Replacements in an antibody Fv against a biotin/lipoyl attachment domain-containing protein

Target, a biotin/lipoyl attachment domain-containing protein from Pseudomonadota (its residues carry no prefix): MMDVAVPADVWQDVEPGTEALVEAWLVKEGDRVKAGQVLAKVVIIKANVELTAPAAGVVDRILVAAEETFKAGQPLVRLRPTG

Starting Fv (heavy chain H: and light chain L:, each numbered sequentially): VH: EVQLQESGPSLVKPSQTLSLTCSVTGDSVTNGIWSWIRKFPGNKLEYMGYILPDGDAYYHPSLKSRISITRDTSKNQYYLQLNSVTTEDTATYYCASYFLDVWGAGTTVTVSS VL: DIVLTQSPATLSVTPGDSVSLSCRASQSVRDELHWYQQKSHESPRLLIKYTDELESGIPSRFSGSGSGTDFTLSINSVETEDFGMYFCQQDEEEPSTFGGGTKLEIK

A model of the two together, with the target as the first chain:
């Protein structure tokens, strides 16, 4: 299983401890996804960021629901890689 | 509601190929990931493998040389083929959804001369 | 393969008793541990997913706990319909594996 989080470079200019918001999930648990596919829309200090799949896989579990907040490095979704 | 039903022979001879069908109703076989699981005498469960929406399949390593999981999208079915069976393949075979929240009724297959 | 060891193999209880069933993994499975019930002549039934999430339609007397390598299924006040087999399953690492089961039977 692979954890997916917002990449660290997205947080470079963000004050440590800042929480972001999952605005919406575009996938659900059990969906097959491709590398680079947009999984969720996220808001970090009014900036819209797209969470993308780092590899092809299956959405195993959504770890942070829509309308919930999260911190830098926190996994948002777990994927089963399928090569 | 998604429903799954196994069908196939109840008796297969050693060295033959076991072929089972899972009929899917309430969803398209191309909309999900579908599994085969078996339960041996003595209550041992084994996850055999699964098929992805695009037709790729993944198998238990111990079965990889003789297992095939396929589908027919026009019939809304997916299939298990197990080659070169022995009496140790005697089990109840289940089809199930990816998260194992929906199971078929199971079909018992005996491998015997 | 990750080995799941369930204990005890058989648990004899009277309706109304509270019980705990153990599942131990040979290596960490994080929270990817699920519990199933199988009654005689029935298919397995998902009870608990991801260690502690109760599946829809499952009575609240069932609960799960644990993490990593040690997991517990608890049944508060066993009812007569609860007798049967209980299996744990890990899905952290392929191949997914099941425990050997615990038989819950009437004393």
């Amino acid at each position: 299983m692979m954890d997916v989080a917002v990449p660290a470079d997205v947080w470079q200019d963000v004050e440590p401890g800042t929480e972001a918001l999952v605005e919406a999930w575009l996938v659900k648990e059990g969906d097959r996804v491709k590398a680079g596919q947009v999984l969720a829309k996220v808001v970090i200090i009014k900036a819209n960021v797209e969470l993308t799949a780092p590899a092809a896989g299956v959405v195993d579990r959504i770890l942070v629901a829509a309308e919930e907040t999260f911190k830098a490095g926190q996994p948002l979704v777990r994927l089963r890689p399928t090569g | 509601e998604v429903q799954l039903q196994e069908s196939g022979p109840s008796l297969v001879k050693p060295s033959q190929t076991l072929s089972l069908t899972c009929s899917v109703t309430g969803d398209s076989v191309t909309n999900g990931i579908w599994s085969w699981i078996r339960k041996f005498p003595g209550n041992k469960l084994e996850y055999m493998g699964y098929i992805l929406p695009d037709g790729d399949a993944y198998y238990h390593p111990s079965l990889k040389s003789r297992i095939s999981i396929t589908r027919d999208t026009s019939k809304n079915q997916y299939y298990l083929q197990l080659n070169s069976v022995t009496t140790e393949d005697t089990a109840t075979y289940y089809c199930a959804s990816y998260f194992l929240d929906v199971w078929g009724a199971g079909t018992t297959v005996t491998v015997s001369s | 393969d990750i080995v799941l060891t369930q204990s005890p193999a058989t648990l004899s209880v009277t309706p109304g008793d509270s019980v705990s069933l153990s599942c131990r993994a040979s290596q960490s499975v994080r929270d990817e541990l699920h519990w199933y019930q199988q009654k005689s002549h029935e298919s397995p039934r998902l009870l608990i997913k991801y260690t502690d999430e109760l599946e829809s339609g499952i009575p609240s007397r069932f609960s799960g706990s644990g993490s990593g390598t040690d997991f517990t299924l608890s049944i508060n006040s066993v009812e007569t319909e609860d007798f049967g087999m209980y299996f744990c399953q890990q899905d952290e690492e392929e191949p997914s594996t099941f425990g050997g089961g615990t038989k819950l039977e009437i004393k």

All structures and effects here were computed, with a prediction rather than an assay deciding each outcome.

Round 1. Entry for H:L52Y. Predicted outcome: essentially no change in affinity. In the starting design, which served as the first reference, H:Leu52 in CDR-H2 packed against Arg32 on a target strand. The larger tyrosine kept that contact and also reached Val58 and Thr82, while the backbone of L:Asp91 gained a hydrogen bond to Arg80. The site evidently had room for an aromatic ring, but the wider coverage brought no clear benefit, and the replacement was not kept.

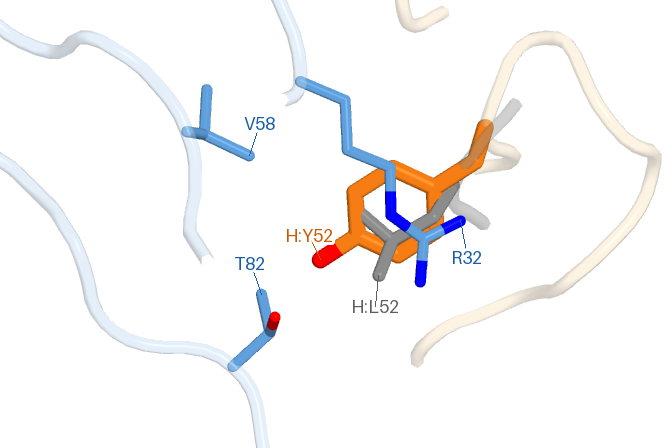
H:L52Y beside target Arg32, Val58 and Thr82, with the old side chain in gray, the new one in orange and target residues in blue. These views use one predicted model apiece and draw its polar contacts as dashes; the text goes by what most predictions agree on, which may be fewer bonds.

Round 2. By the model's reckoning, the L:E32D variant was about as good a binder as the reference. L:Glu32 in CDR-L1 had touched Met1 and formed a salt bridge with Arg78, while lying near the like charge of Asp60. The shorter aspartate lost the Met1 and Arg78 contacts and remained near Asp60, to which L:Tyr50 gained a hydrogen bond. Either that bond compensated, or a negative charge near the target's arginines sufficed without a direct bridge. The reference was unchanged.

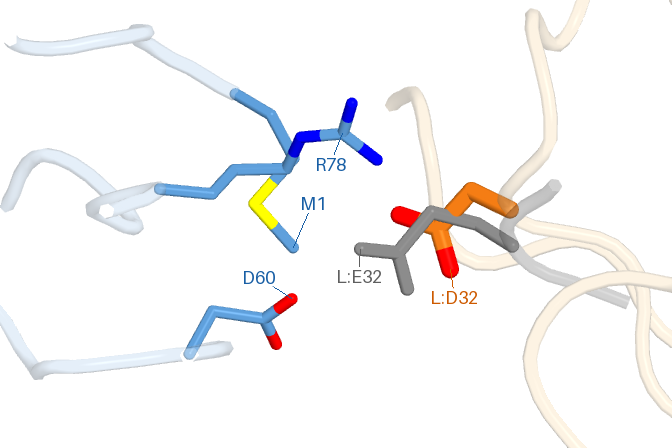
L:E32D with target Met1, Asp60 and Arg78.

Round 3. When H:L52Q was introduced into the reference, predicted binding was weakened. Glutamine touched Thr82 but gave up the contact that leucine had made with Arg32. An arginine offers a hydrocarbon stem and a flat guanidinium face for packing, and a flexible, polar amide probably covered these less well than leucine did. Leucine stayed.

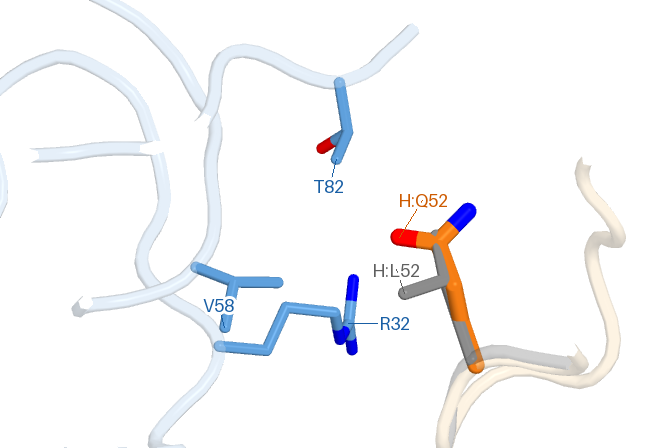
H:L52Q with target Arg32, Val58 and Thr82.

Round 4. Note re L:R30Y: greatly weakened predicted affinity for the target. L:Arg30 in CDR-L1 had formed a salt bridge with Asp3, despite sitting close to the positive Arg78. The tyrosine variant could not be placed on the target with confidence, so its contacts could not be read. Losing the charge pair with Asp3 was a plausible cause, though the bulk of the ring may also have mattered. The replacement was dropped.

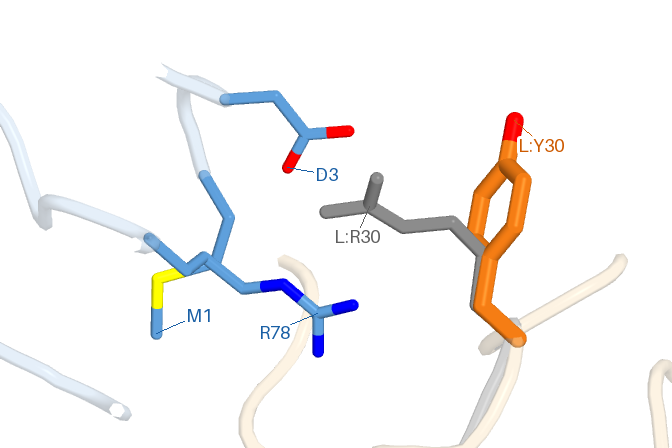
L:R30Y, with the variant laid onto the earlier design's pose, near target Met1, Asp3 and Arg78.

Round 5. Entry for H:D54E. Predicted outcome: gain of affinity. H:Asp54 in CDR-H2 already formed a salt bridge with Arg32. Glutamate, longer by a methylene, preserved the bridge and also packed against the arginine. Elsewhere, L:Tyr50 gained a hydrogen bond to Asp60, and H:Phe99 lost its contact with that residue. The extra reach probably let the acid lie against Arg32 while still pairing with its charge. This variant became the reference.

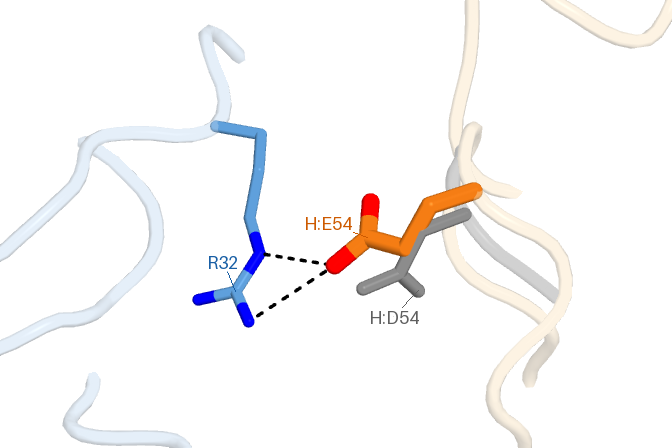
H:D54E with target Arg32.

Round 6. By the model's reckoning, the L:E32K variant was a much weaker binder than the new reference. L:Glu32 had packed against Met1 and Arg78 and paired with the charge of the latter. With lysine, no reliable arrangement of the complex emerged. Although Asp60 was nearby as a possible partner, the reversal would have put a positive charge next to Arg78, on a surface that also carried Arg61 and Arg80. Repulsion was the likely explanation, and glutamate was retained.

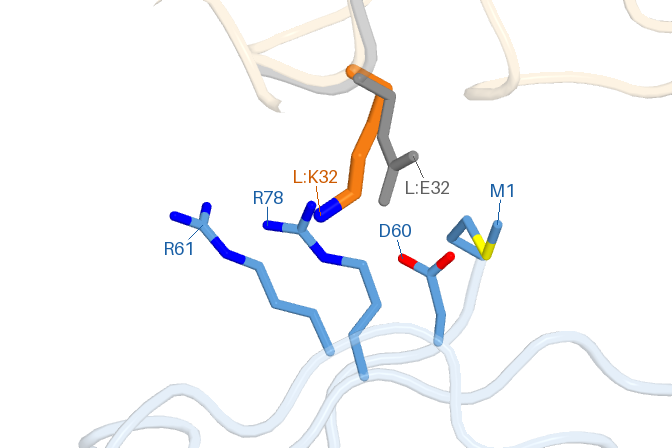
L:E32K, with the variant laid onto the earlier design's pose, near target Met1, Asp60, Arg61 and Arg78.

Round 7. When L:E32H was introduced into the reference, predicted binding was sharply weakened. Histidine still touched Met1, but offered Arg78 a hydrogen bond in place of the salt bridge. H:Tyr58 lost its hydrogen bond to the Thr82 backbone and L:Glu94 its salt bridge with Arg80, while H:Phe99 regained contact with Asp60. Since aspartate had been tolerated here without bridging to Arg78, and neither lysine nor the largely neutral histidine was, the negative charge itself seemed to be what counted. The reference stood.

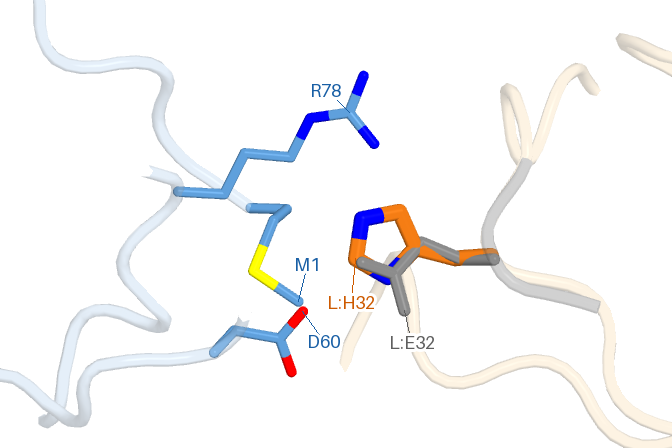
L:E32H with target Met1, Asp60 and Arg78.

Round 8. Note re L:E92D: weakened predicted affinity for the target. L:Glu92 in CDR-L3 had packed against Met1 at the target's N-terminus, and their backbones shared a hydrogen bond. Aspartate kept the backbone bond but lost the packing. L:Arg30 picked up a hydrogen bond to the Met1 backbone, and H:Pro53 lost a contact with Arg32. With the charge unchanged, the loss suggested that side-chain length mattered for reaching the methionine. The replacement was not kept.

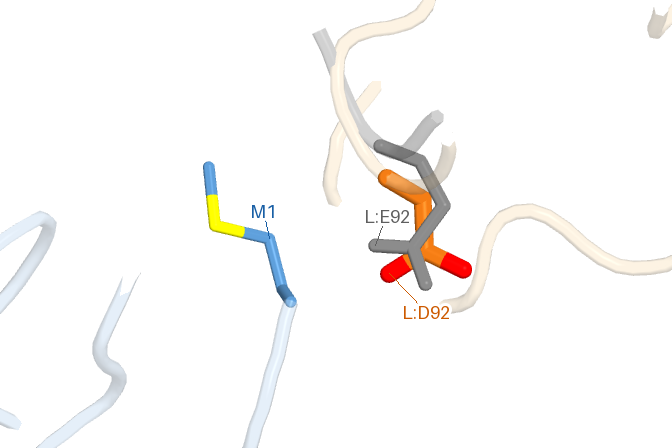
L:E92D with target Met1.

Round 9. Entry for L:D31F. Predicted outcome: a large loss of affinity. L:Asp31 in CDR-L1 had formed salt bridges with Arg61 and Arg78, both on target strands. The phenylalanine variant yielded no trustworthy model of the complex. An aromatic ring can stack on arginine, but it cannot balance the charge, and this site probably needed a compact acid between its positive neighbors. Aspartate stayed.

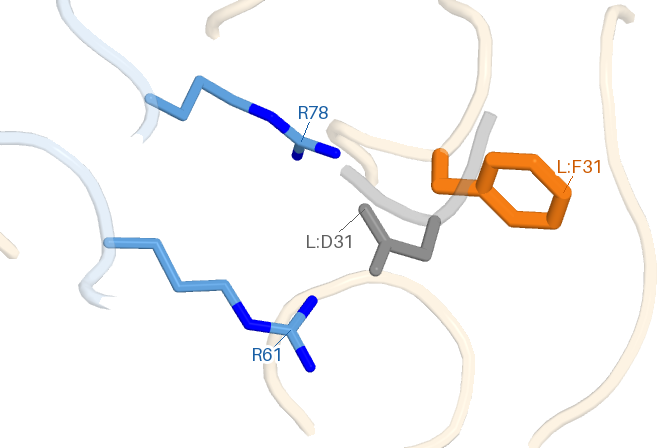
L:D31F with target Arg61 and Arg78.

Round 10. By the model's reckoning, the H:L52Y variant, now made alongside H:Glu54, was a stronger binder than the reference. Leucine had touched only Arg32, whereas tyrosine packed against Arg32 and Thr82. H:Asp56 gained a salt bridge with Arg32, H:Phe99 regained Asp60, and L:Glu94 packed against Arg80. In exchange, H:Pro53 left Arg32, and H:Tyr58 lost its packing and hydrogen bond with Thr82. The same replacement had been neutral in round 1, so its value appeared to depend on H:Glu54, perhaps because the ring and the longer acid together settled Arg32 within reach of H:Asp56. This variant became the reference.

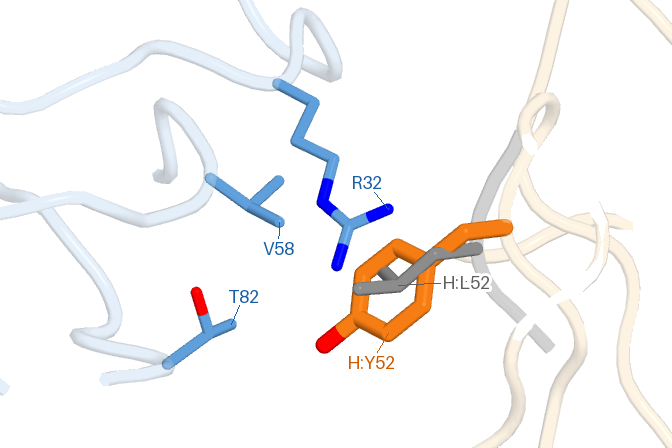
H:L52Y with target Arg32, Val58 and Thr82.

Round 11. When H:Y52H was introduced into the reference, predicted binding was greatly weakened. Histidine maintained the contact with Arg32 but, unlike tyrosine, did not reach Thr82. L:Tyr50 also lost a hydrogen bond to Asp60. Simply touching Arg32 with a ring was therefore not enough, and the smaller, more polar imidazole probably made a poorer packing surface. Tyrosine was retained.

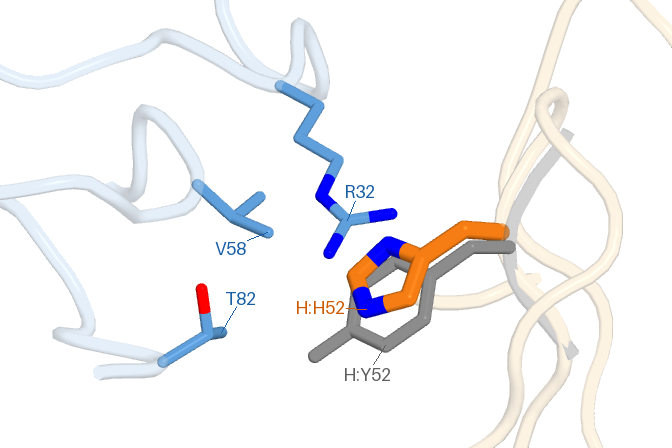
H:Y52H with target Arg32, Val58 and Thr82.

Round 12. Note re L:L33V: left predicted affinity about as it was. Neither leucine nor valine at this CDR-L1 position made a persistent contact with the target. Exchanging one aliphatic side chain for a smaller one apparently did little to disturb the binding residues just before it in the loop. The reference kept leucine.

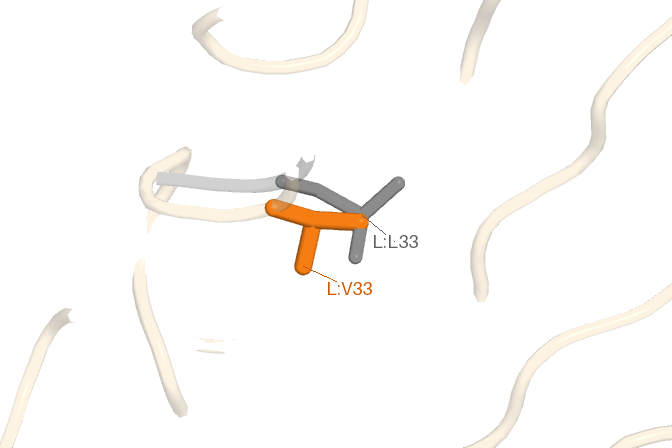
L:L33V, with no target residue close enough to be drawn.

Round 13. Entry for L:E92M. Predicted outcome: no appreciable change in affinity. Methionine packed against Met1 as glutamate had done. L:Arg30 lost its packing against Arg78 and L:Glu94 its salt bridge with Arg80, with no evident net cost. A long neutral side chain had thus served where the short acid of round 8 had not, which supported reach over charge as the requirement here. The replacement was not carried forward.

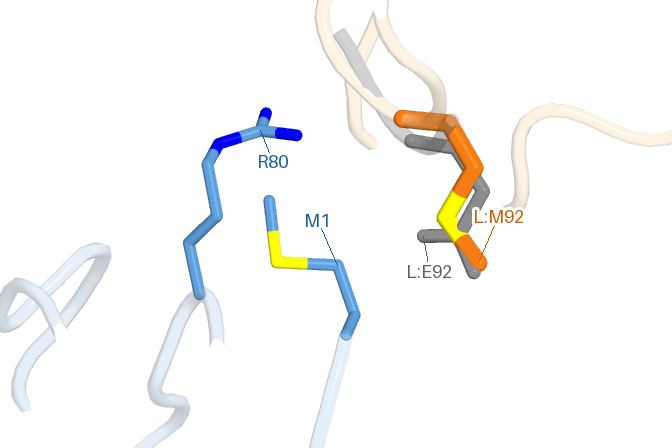
L:E92M with target Met1 and Arg80.

Round 14. By the model's reckoning, the H:Y52D variant was a far weaker binder than the reference. Aspartate kept tyrosine's contact with Thr82 but lost Arg32, forming no salt bridge despite the complementary charge. H:Asp56 lost its own bridge to Arg32, H:Phe99 lost Asp60, and L:Glu92 lost Met1. New packing of H:Pro53 on Arg32, H:Tyr98 on Arg80 and L:Glu32 on Arg78 did not compensate. Another acid beside H:Glu54 and H:Asp56 may have crowded like charges while removing a useful packing surface. Tyrosine stayed.

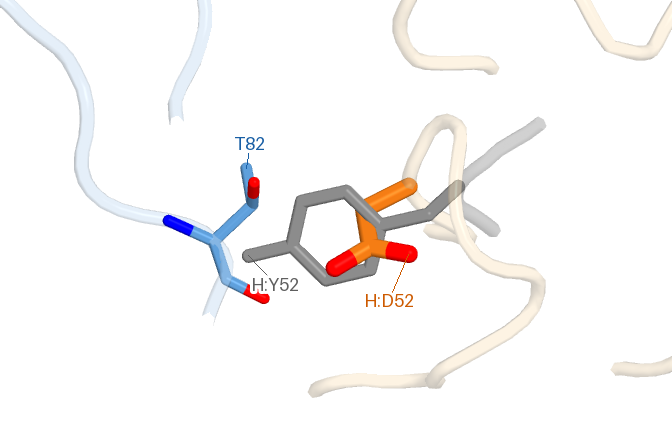
H:Y52D, with the old binder laid onto the new pose, near target Thr82.

Round 15. When H:I33V was introduced into the reference, predicted binding was severely weakened. H:Ile33 in CDR-H1 had packed against Val58. Valine, smaller by one carbon, lost that contact and only grazed Gly30. H:Tyr52 now touched Val58, and L:Arg30 lost its packing against Arg78. The size of the effect suggested a close hydrophobic fit that the tyrosine could not make up for. The replacement was rejected.

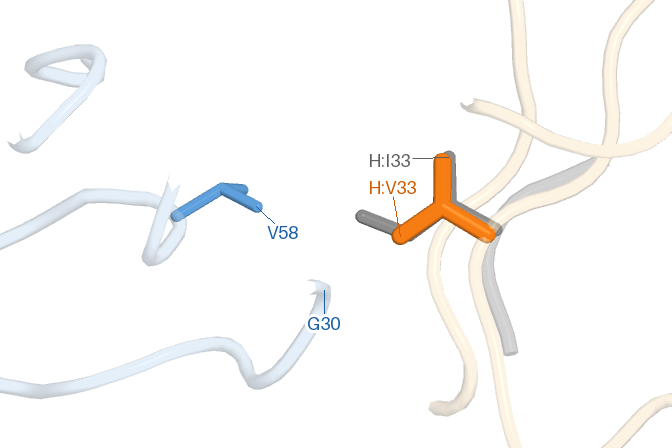
H:I33V with target Gly30 and Val58.

The best design overall was the reference from round 10, carrying H:L52Y+H:D54E. It was predicted to bind far better than the starting Fv, and its interface was modelled with confidence.

Final Fv: VH: EVQLQESGPSLVKPSQTLSLTCSVTGDSVTNGIWSWIRKFPGNKLEYMGYIYPEGDAYYHPSLKSRISITRDTSKNQYYLQLNSVTTEDTATYYCASYFLDVWGAGTTVTVSS VL: DIVLTQSPATLSVTPGDSVSLSCRASQSVRDELHWYQQKSHESPRLLIKYTDELESGIPSRFSGSGSGTDFTLSINSVETEDFGMYFCQQDEEEPSTFGGGTKLEIK

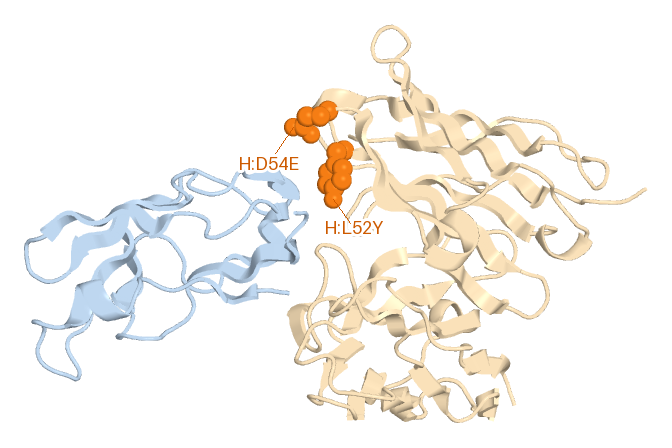
The whole final complex, with the target in pale blue, the binder in pale orange and the side chains that differ from the start as orange spheres.

The predictions favored a binder that met this arginine-rich surface with well-placed acids and close packing. At Arg32, they preferred glutamate at H:54 together with tyrosine at H:52, supported by a salt bridge from H:Asp56. Leucine was serviceable at H:52, whereas glutamine, histidine and aspartate were disfavored. Val58 called for the full reach of H:Ile33. H:Tyr98 also packed on Val58, and H:Phe99 on Glu29, Gly30 and Asp60, though neither was varied.

On the light chain, the predictions favored aspartate at L:31 for Arg61 and Arg78, either acid at L:32, arginine at L:30 for Asp3, and a long side chain at L:92 for Met1. L:Tyr50 against Asp60 and Arg61, L:Glu53 paired with Arg61, and L:Asp91 and L:Glu94 paired with Arg80 completed the modelled interface but went untested. The changes to avoid, by these predictions, were removing or reversing the charges in CDR-L1, shortening the side chains that reached Val58 and Met1, and putting an acid where Arg32 needed a surface to pack against.